# Antibody variants against a plant importin

The target is an importin N-terminal domain-containing protein from flowering plants (Mesangiospermae), possibly just one domain of it. The site spans several helices and neighbouring loops, mixing hydrophobic and acidic side chains.

Target sequence: MASVSKSSGGADTMMWQPQEDGVREICSLLQKQISPNSPLIWCRQQLQHFSQLPDFNNYLAYIIARAQGISVEIRQAAGLLLKNNLKSAYRLTSHSFQQYIKSEMLHSLGASNRHIRSTVGGVISVVVQQGGIVGWPELLQALVQCMDSNDLNHMEGAMDISITIT

Starting antibody Fv: VH: QITLKESGPTLVKPTQTLTLTCTFSGFPLNIPFVAVSWIRQPPGKALEWLASISSQGKKDNNPSLKSRLTVTKDTSKNQVVLTMTNMDPVDTATYYCARLLMTLGRGRVFDVWGQGTLVTVSS VL: DIQMTQSPSSLSTSVGDRVTITCRASQGIYKYVAWYQQKPGKAPKLLIYAASNLQSGVASRFSGSGSGTDFTFTISSLQPEDVATYFCQQAFPYPLTFGQGTKLEIK

Predicted complex (target, then binder):
Amino acid sequence: MASVSKSSGGADTMMWQPQEDGVREICSLLQKQISPNSPLIWCRQQLQHFSQLPDFNNYLAYIIARAQGISVEIRQAAGLLLKNNLKSAYRLTSHSFQQYIKSEMLHSLGASNRHIRSTVGGVISVVVQQGGIVGWPELLQALVQCMDSNDLNHMEGAMDISITIT
Amino acid sequence: QITLKESGPTLVKPTQTLTLTCTFSGFPLNIPFVAVSWIRQPPGKALEWLASISSQGKKDNNPSLKSRLTVTKDTSKNQVVLTMTNMDPVDTATYYCARLLMTLGRGRVFDVWGQGTLVTVSS
Amino acid sequence: DIQMTQSPSSLSTSVGDRVTITCRASQGIYKYVAWYQQKPGKAPKLLIYAASNLQSGVASRFSGSGSGTDFTFTISSLQPEDVATYFCQQAFPYPLTFGQGTKLEIK
Repeated sequence: MASVSKSSGGADTMMWQPQEDGVREICSLLQKQISPNSPLIWCRQQLQHFSQLPDFNNYLAYIIARAQGISVEIRQAAGLLLKNNLKSAYRLTSHSFQQYIKSEMLHSLGASNRHIRSTVGGVISVVVQQGGIVGWPELLQALVQCMDSNDLNHMEGAMDISITIT
Repeated sequence: QITLKESGPTLVKPTQTLTLTCTFSGFPLNIPFVAVSWIRQPPGKALEWLASISSQGKKDNNPSLKSRLTVTKDTSKNQVVLTMTNMDPVDTATYYCARLLMTLGRGRVFDVWGQGTLVTVSS
Repeated sequence: DIQMTQSPSSLSTSVGDRVTITCRASQGIYKYVAWYQQKPGKAPKLLIYAASNLQSGVASRFSGSGSGTDFTFTISSLQPEDVATYFCQQAFPYPLTFGQGTKLEIK
């Protein structure tokens, strides 16, 4: 059960959510980008256009973290693009979208696939570099909990992130 | 319920500066994918997007109007203000403010419009 | 700037007929076209976004299709209240631009 942030002064509480066709469009472009016969310049141009929309990086976070039926290669491509985008865009990203990205990355700390775990760790490292560890107390709590866990994926994810940010 | 309403002068002389105010209610201008925009429609002609200002304060102006346009916001009053300098009779149009949604699923679309205000530019 | 060219400029047809309006973008805009209905003296009303998605509260007889540069708007069975001018809009890069409109009348 998700809690809804209360917006002051309005009856229209517009919360961002991923939409299925947006996910499909980005995954299609990422698939074409990794395919051997694809028009790489065209795909890169389309992704550049999408990146100018405010919610593009939210979709990338959603894809790496949650997308069912999406190949590891596409999920990893989304995460790598997210990592690269956040190097310049994180500080320009609204607080609510920063919180969404952080939440999805914390959700994915213990991903079963090691390439997804590693890519998520890379995104977290960029967020910490841009916003500081003090600005993300939920990360510290999550890392401590994962280090105390009997789940090997969570322990490895937490150890990798802890090494990277030190 | 979402409303936007345009207010300001209905008659302006050539070379004067037009100032229009959009007062909106039913939504906060603090959602990252929401902006308020100005669009005009000369009588019997196509709509023309003029300017937008996002919740983050990002401003986008139609380059065909060069630097004639200024858009500002006052979120405490739920208002967005358009200023357009050096008015000319060809600028006679109905001026609308509208809510702009900017998402990957929609692109950039105007989902709610004010009723519009006719501005006549004449000696 | 991306020009949107609408066809036809006007159309007169009968209640119950299928209506088709087309819009061509001067450059590829993927699926980012919106369609608006404007009745005389009124503001435009958003009907379709992203080429084929019906805006909430819009009747199901309205539909859209297309991608790239060529887009189609359809009214499956014309009703008397559908008399209006219809506009397409390029909804992707700035500046946002509109077609010149199609005036729809009933014979």

Numbering is sequential along each chain. Every structure and binding outcome here is computed, and none has been checked by experiment. Each design is made from, and compared with, the best so far, called the template.

## Design 1

Predicted gain, loss or no change from heavy-chain R99->L with light-chain K31->G?

Result: Loss. In the template, heavy-chain R99 forms a salt bridge with target D12 and rests against M14, while light-chain K31 pairs with target D21. The variant has no reliable pose. Removing two positive charges that face acidic residues is a plausible cause, but neither mutation can be blamed individually.

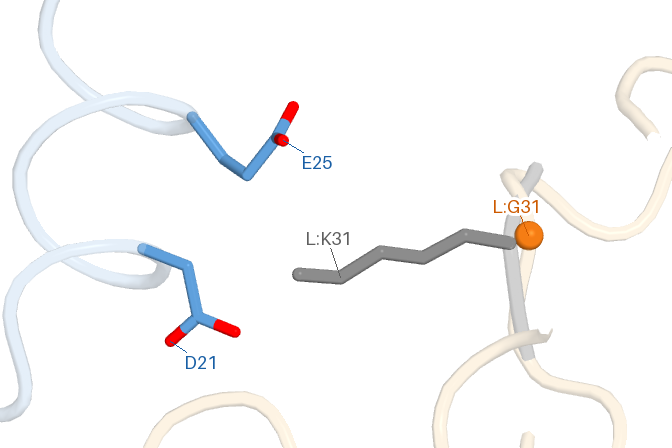
Light-chain K31->G overlaid on the template pose near target D21 and E25, with the old side chain gray, the new one orange and target residues blue. Here and below, any dashes link polar atoms that lie close in one sampled model; the text goes by what most predictions agree on, which may be fewer bonds.

## Design 2

Does heavy-chain M102->L compromise predicted recognition of the target?

Result: Yes, recognition is compromised. M102, in CDR-H3, lies against target P54, and with leucine the antibody cannot be placed with confidence. Both residues are hydrophobic, so methionine's reach or flexibility may matter.

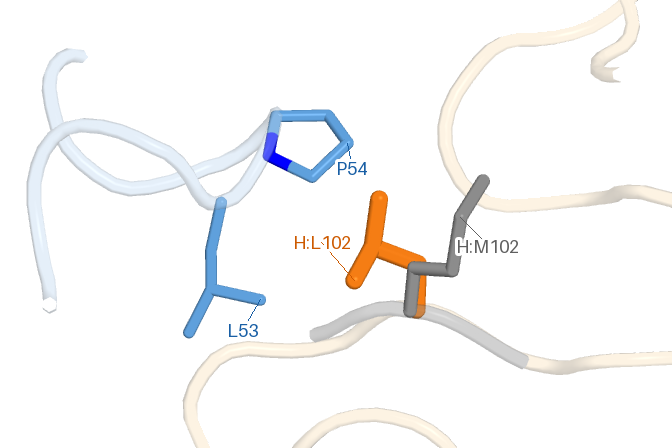
Heavy-chain M102->L overlaid on the template pose, beside target L53 and P54.

## Design 3

Is the heavy-chain G26->N variant predicted to bind less well than the template?

Result: No, about as well. G26, in CDR-H1, shares a backbone-to-backbone hydrogen bond with target D12. Asparagine makes no lasting contact, which suggests that this bond is dispensable. The mutation is not kept.

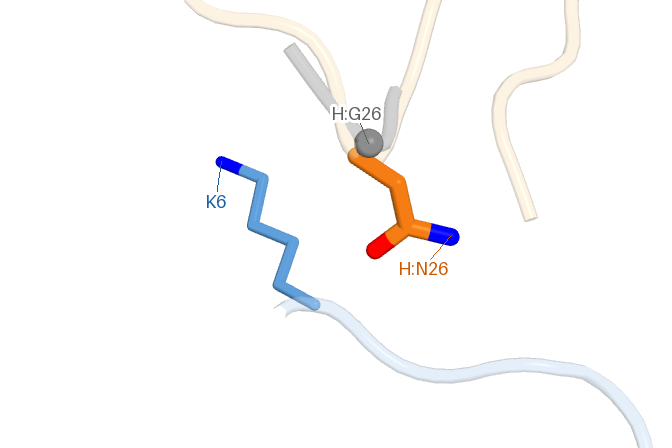
Heavy-chain G26->N near target K6, with the template overlaid on the new pose.

## Design 4

What happens to predicted affinity when heavy-chain T103->Y and light-chain Y30->M are introduced?

Result: It falls. In the template, heavy-chain T103 touches target D55, while light-chain Y30 hydrogen-bonds to target E25 and lies against E25 and F50. The variant's placement is uncertain. Methionine lacks tyrosine's ring and hydroxyl, and the new tyrosine might crowd CDR-H3, so either mutation could contribute.

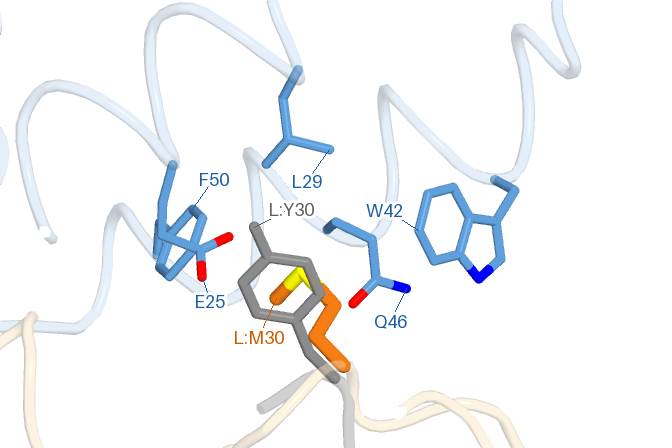
Light-chain Y30->M with target E25, L29, W42, Q46 and F50.

## Design 5

Predicted gain, loss or no change from heavy-chain M102->W?

Result: Loss. The methionine against target P54 becomes a broad, rigid ring system, and no dependable pose emerges. Since leucine also does worse, a slender, flexible chain seems to suit this spot.

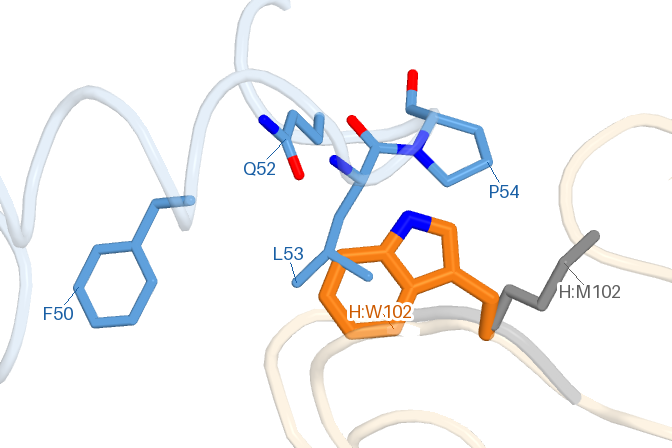
Heavy-chain M102->W overlaid on the template pose, near target F50, Q52, L53 and P54.

## Design 6

Does heavy-chain L104->V compromise predicted recognition?

Result: No, recognition improves greatly, and this design becomes the template. L104, in CDR-H3, sits among target G22, I26, F50, L53, F56 and Y59, with its backbone hydrogen-bonded to D55. Valine keeps that bond and most of those neighbours, giving up F50 in this model and adding packing against D55.

Elsewhere, light-chain P93 meets target H49, and heavy-chain F33 leaves target M15 and W16. The shorter side chain may let the loop settle more comfortably into this hydrophobic pocket.

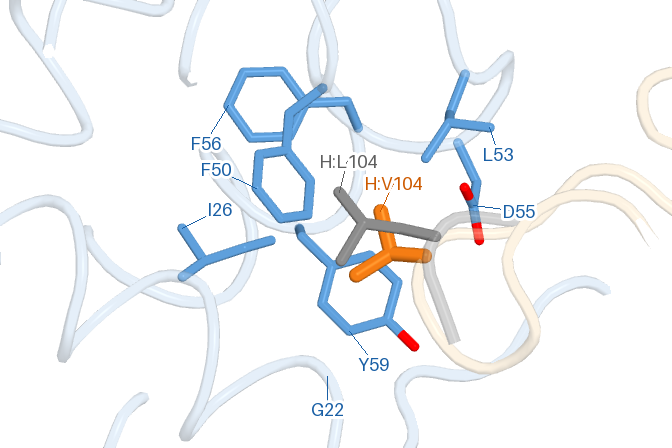
Heavy-chain L104->V among target G22, I26, F50, L53, D55, F56 and Y59.

## Design 7

Is the light-chain Y32->V variant expected to bind less well than the template?

Result: Yes, less well. Y32, in CDR-L1, leans on target F50. With valine, the antibody adopts a different pose in which this position meets target M159. The aromatic contact probably helps hold the template's orientation.

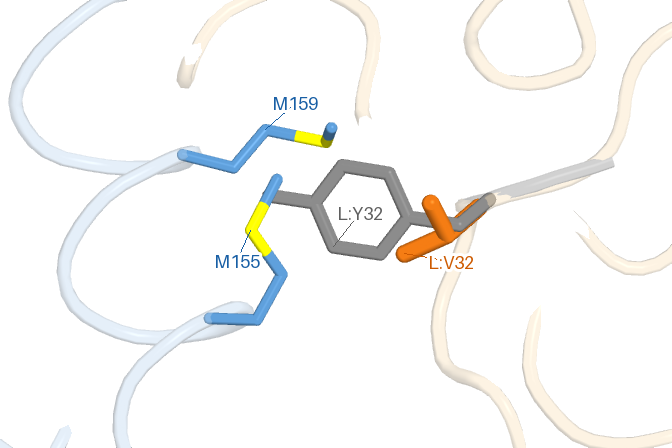
Light-chain Y32->V near target M155 and M159, with the template overlaid on the new pose.

## Design 8

What happens to computed affinity when heavy-chain Q56->T is introduced?

Result: It holds roughly steady, and the template stays. Q56, in CDR-H2, rests against target S94, which the shorter threonine only grazes. Light-chain Y30 also loses its packing with target E25 and a hydrogen bond to Q46. These particular contacts appear to contribute little.

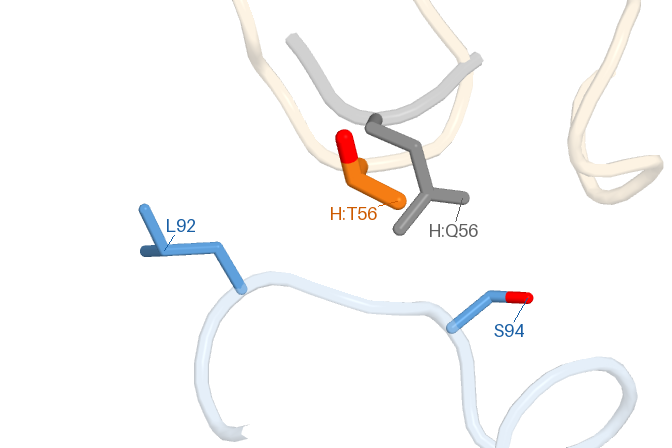
Heavy-chain Q56->T beside target L92 and S94.

## Design 9

Predicted gain, loss or no change from heavy-chain D111->L?

Result: Loss. Neither residue touches the target consistently, so contacts do not explain the outcome. Aspartate at the base of CDR-H3 often supports the loop's shape, and leucine might disturb that.

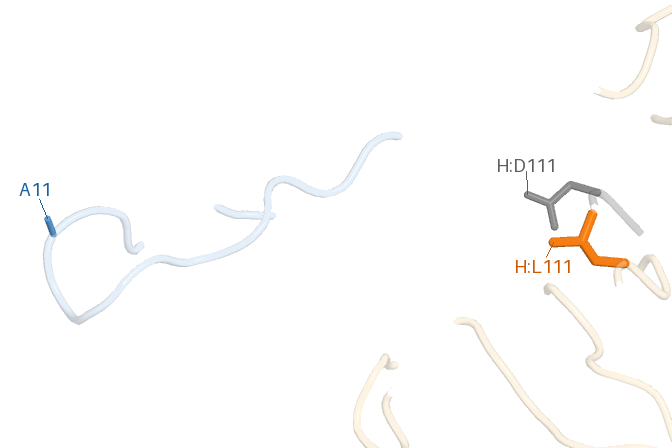
Heavy-chain D111->L with target A11.

## Design 10

Does heavy-chain F33->E compromise modelled recognition?

Result: No, recognition improves, and the mutation joins the template. Both residues at this CDR-H1 position contact target F97, although the pose shifts. The aromatic ring is evidently unnecessary, and glutamate may pack through its methylene groups while its charge stays solvated. The contacts alone do not account for the gain.

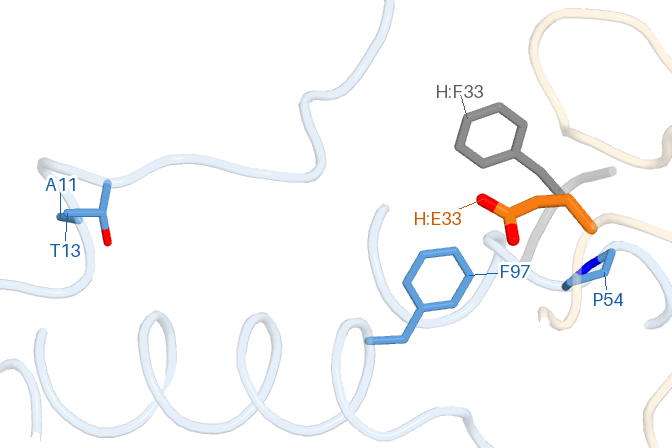
Heavy-chain F33->E with target A11, T13, P54 and F97.

## Design 11

Is the variant with heavy-chain G105->A and V109->Y predicted to bind less well than the template?

Result: No, it is predicted to bind better, and both mutations are carried forward. G105 only brushes target Q19 and Y59, whereas alanine, with its added methyl group, packs against Q19. Position 109 has no stable target contact before or after.

Heavy-chain R108 also gains a hydrogen bond to the backbone of target Q52. Closer packing or a steadier CDR-H3 could be responsible, but the two mutations' effects cannot be separated.

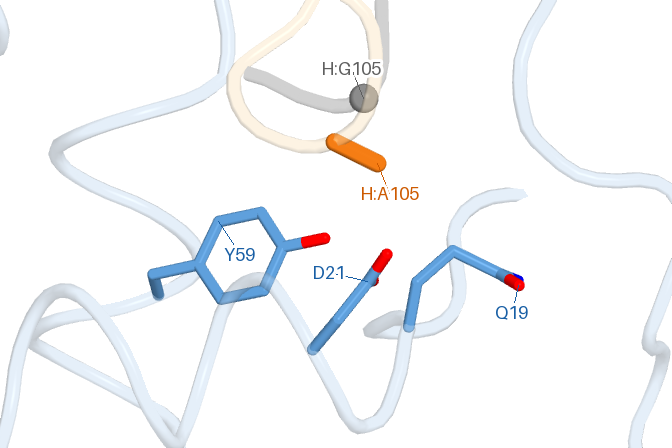
Heavy-chain G105->A near target Q19, D21 and Y59.

## Design 12

What happens to predicted affinity when heavy-chain V104->F is introduced?

Result: It falls. Phenylalanine occupies valine's pocket and keeps the backbone hydrogen bond to target D55, but trades packing against D55 for E25, and the pose shifts. Heavy-chain R108 loses its bond to target Q52, and light-chain Y30 loses its bond to target Q46 and its contact with F50. The large ring probably displaces the surrounding loops.

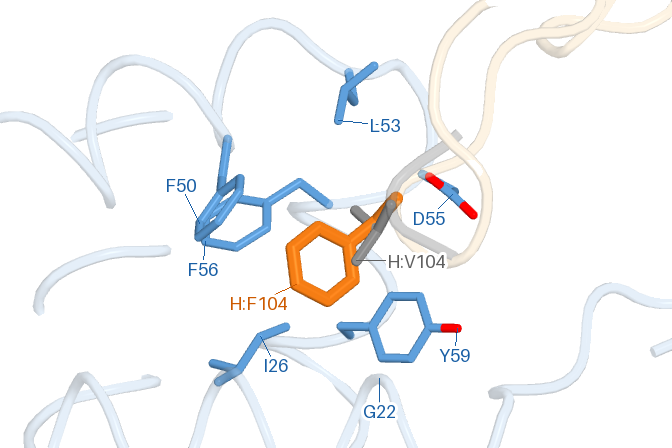
Heavy-chain V104->F among target G22, I26, F50, L53, D55, F56 and Y59.

## Design 13

Predicted gain, loss or no change from heavy-chain V104->D?

Result: A large loss. Valine nestles among target I26, F50, L53, F56 and Y59, whereas the aspartate variant finds no convincing pose. The two residues are similar in size, so the likely cost is burying a negative charge in a hydrophobic pocket beside the target's acidic D55.

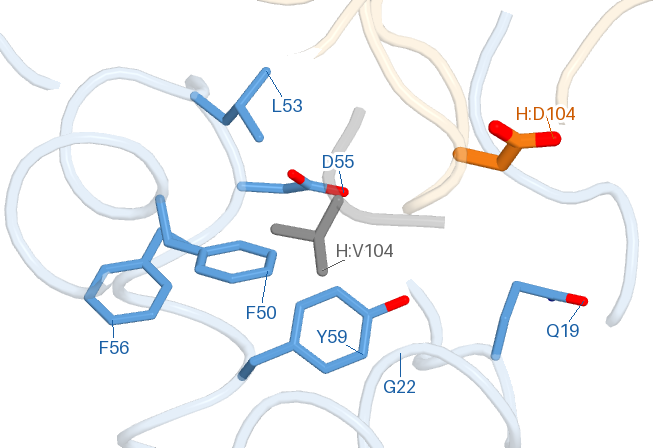
Heavy-chain V104->D overlaid on the template pose, with target residues including F50, L53, D55, F56 and Y59.

## Design 14

Do heavy-chain L101->V and light-chain Y94->S compromise predicted recognition?

Result: No, recognition is essentially unaffected, and neither is kept. Heavy-chain L101 has only a glancing contact with target M1, and valine has no regular contact. Neither residue at light-chain 94 consistently engages the target. Heavy-chain R108 loses its hydrogen bond to target Q52, suggesting that this bond alone is not decisive.

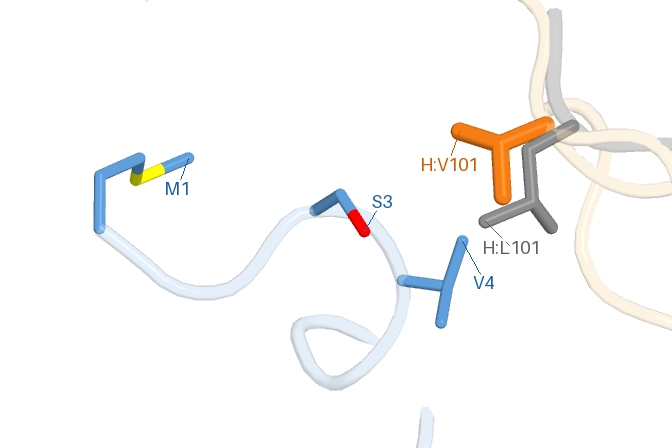
Heavy-chain L101->V near target M1, S3 and V4.

## Which design is best overall?

Design 11 is predicted to bind far better than the starting antibody, with a confidently modelled interface. It carries heavy-chain F33->E, L104->V, G105->A and V109->Y, and its light chain is unchanged.

Final sequence: VH: QITLKESGPTLVKPTQTLTLTCTFSGFPLNIPEVAVSWIRQPPGKALEWLASISSQGKKDNNPSLKSRLTVTKDTSKNQVVLTMTNMDPVDTATYYCARLLMTVARGRYFDVWGQGTLVTVSS VL: DIQMTQSPSSLSTSVGDRVTITCRASQGIYKYVAWYQQKPGKAPKLLIYAASNLQSGVASRFSGSGSGTDFTFTISSLQPEDVATYFCQQAFPYPLTFGQGTKLEIK

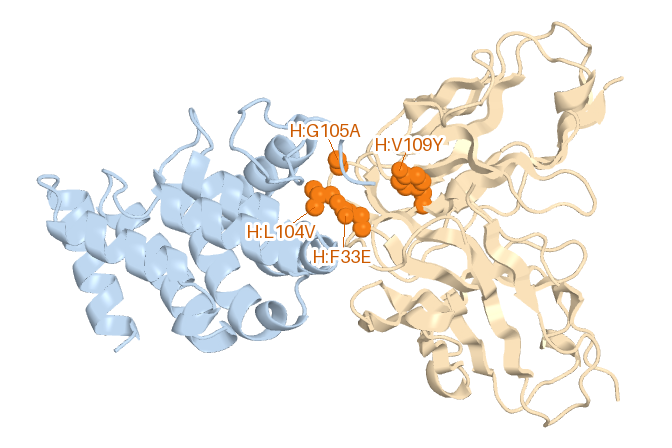
The final complex, with the target pale blue, the antibody pale orange and side chains that differ from the start as orange spheres.

## What does this target want from a binder?

Above all, the predictions favor a compact hydrophobic residue at heavy-chain 104, seated among target I26, F50, L53, F56 and Y59 with a backbone hydrogen bond to D55. Valine does better than the larger leucine and phenylalanine, and far better than charged aspartate.

Elsewhere on the heavy chain, they favor methionine at 102 against target P54, glutamate over phenylalanine at 33 beside target F97, and A105 together with Y109. On the light chain, they favor aromatic Y32 against target F50. Keeping light-chain Y30 and the salt bridge from light-chain K31 to target D21 also looks prudent, though both are tested only in double mutants.

The changes to avoid are bulk or negative charge at heavy-chain 104, leucine or tryptophan at 102, and valine at light-chain 32. A residue without target contacts is not automatically free to change, as heavy-chain D111->L shows.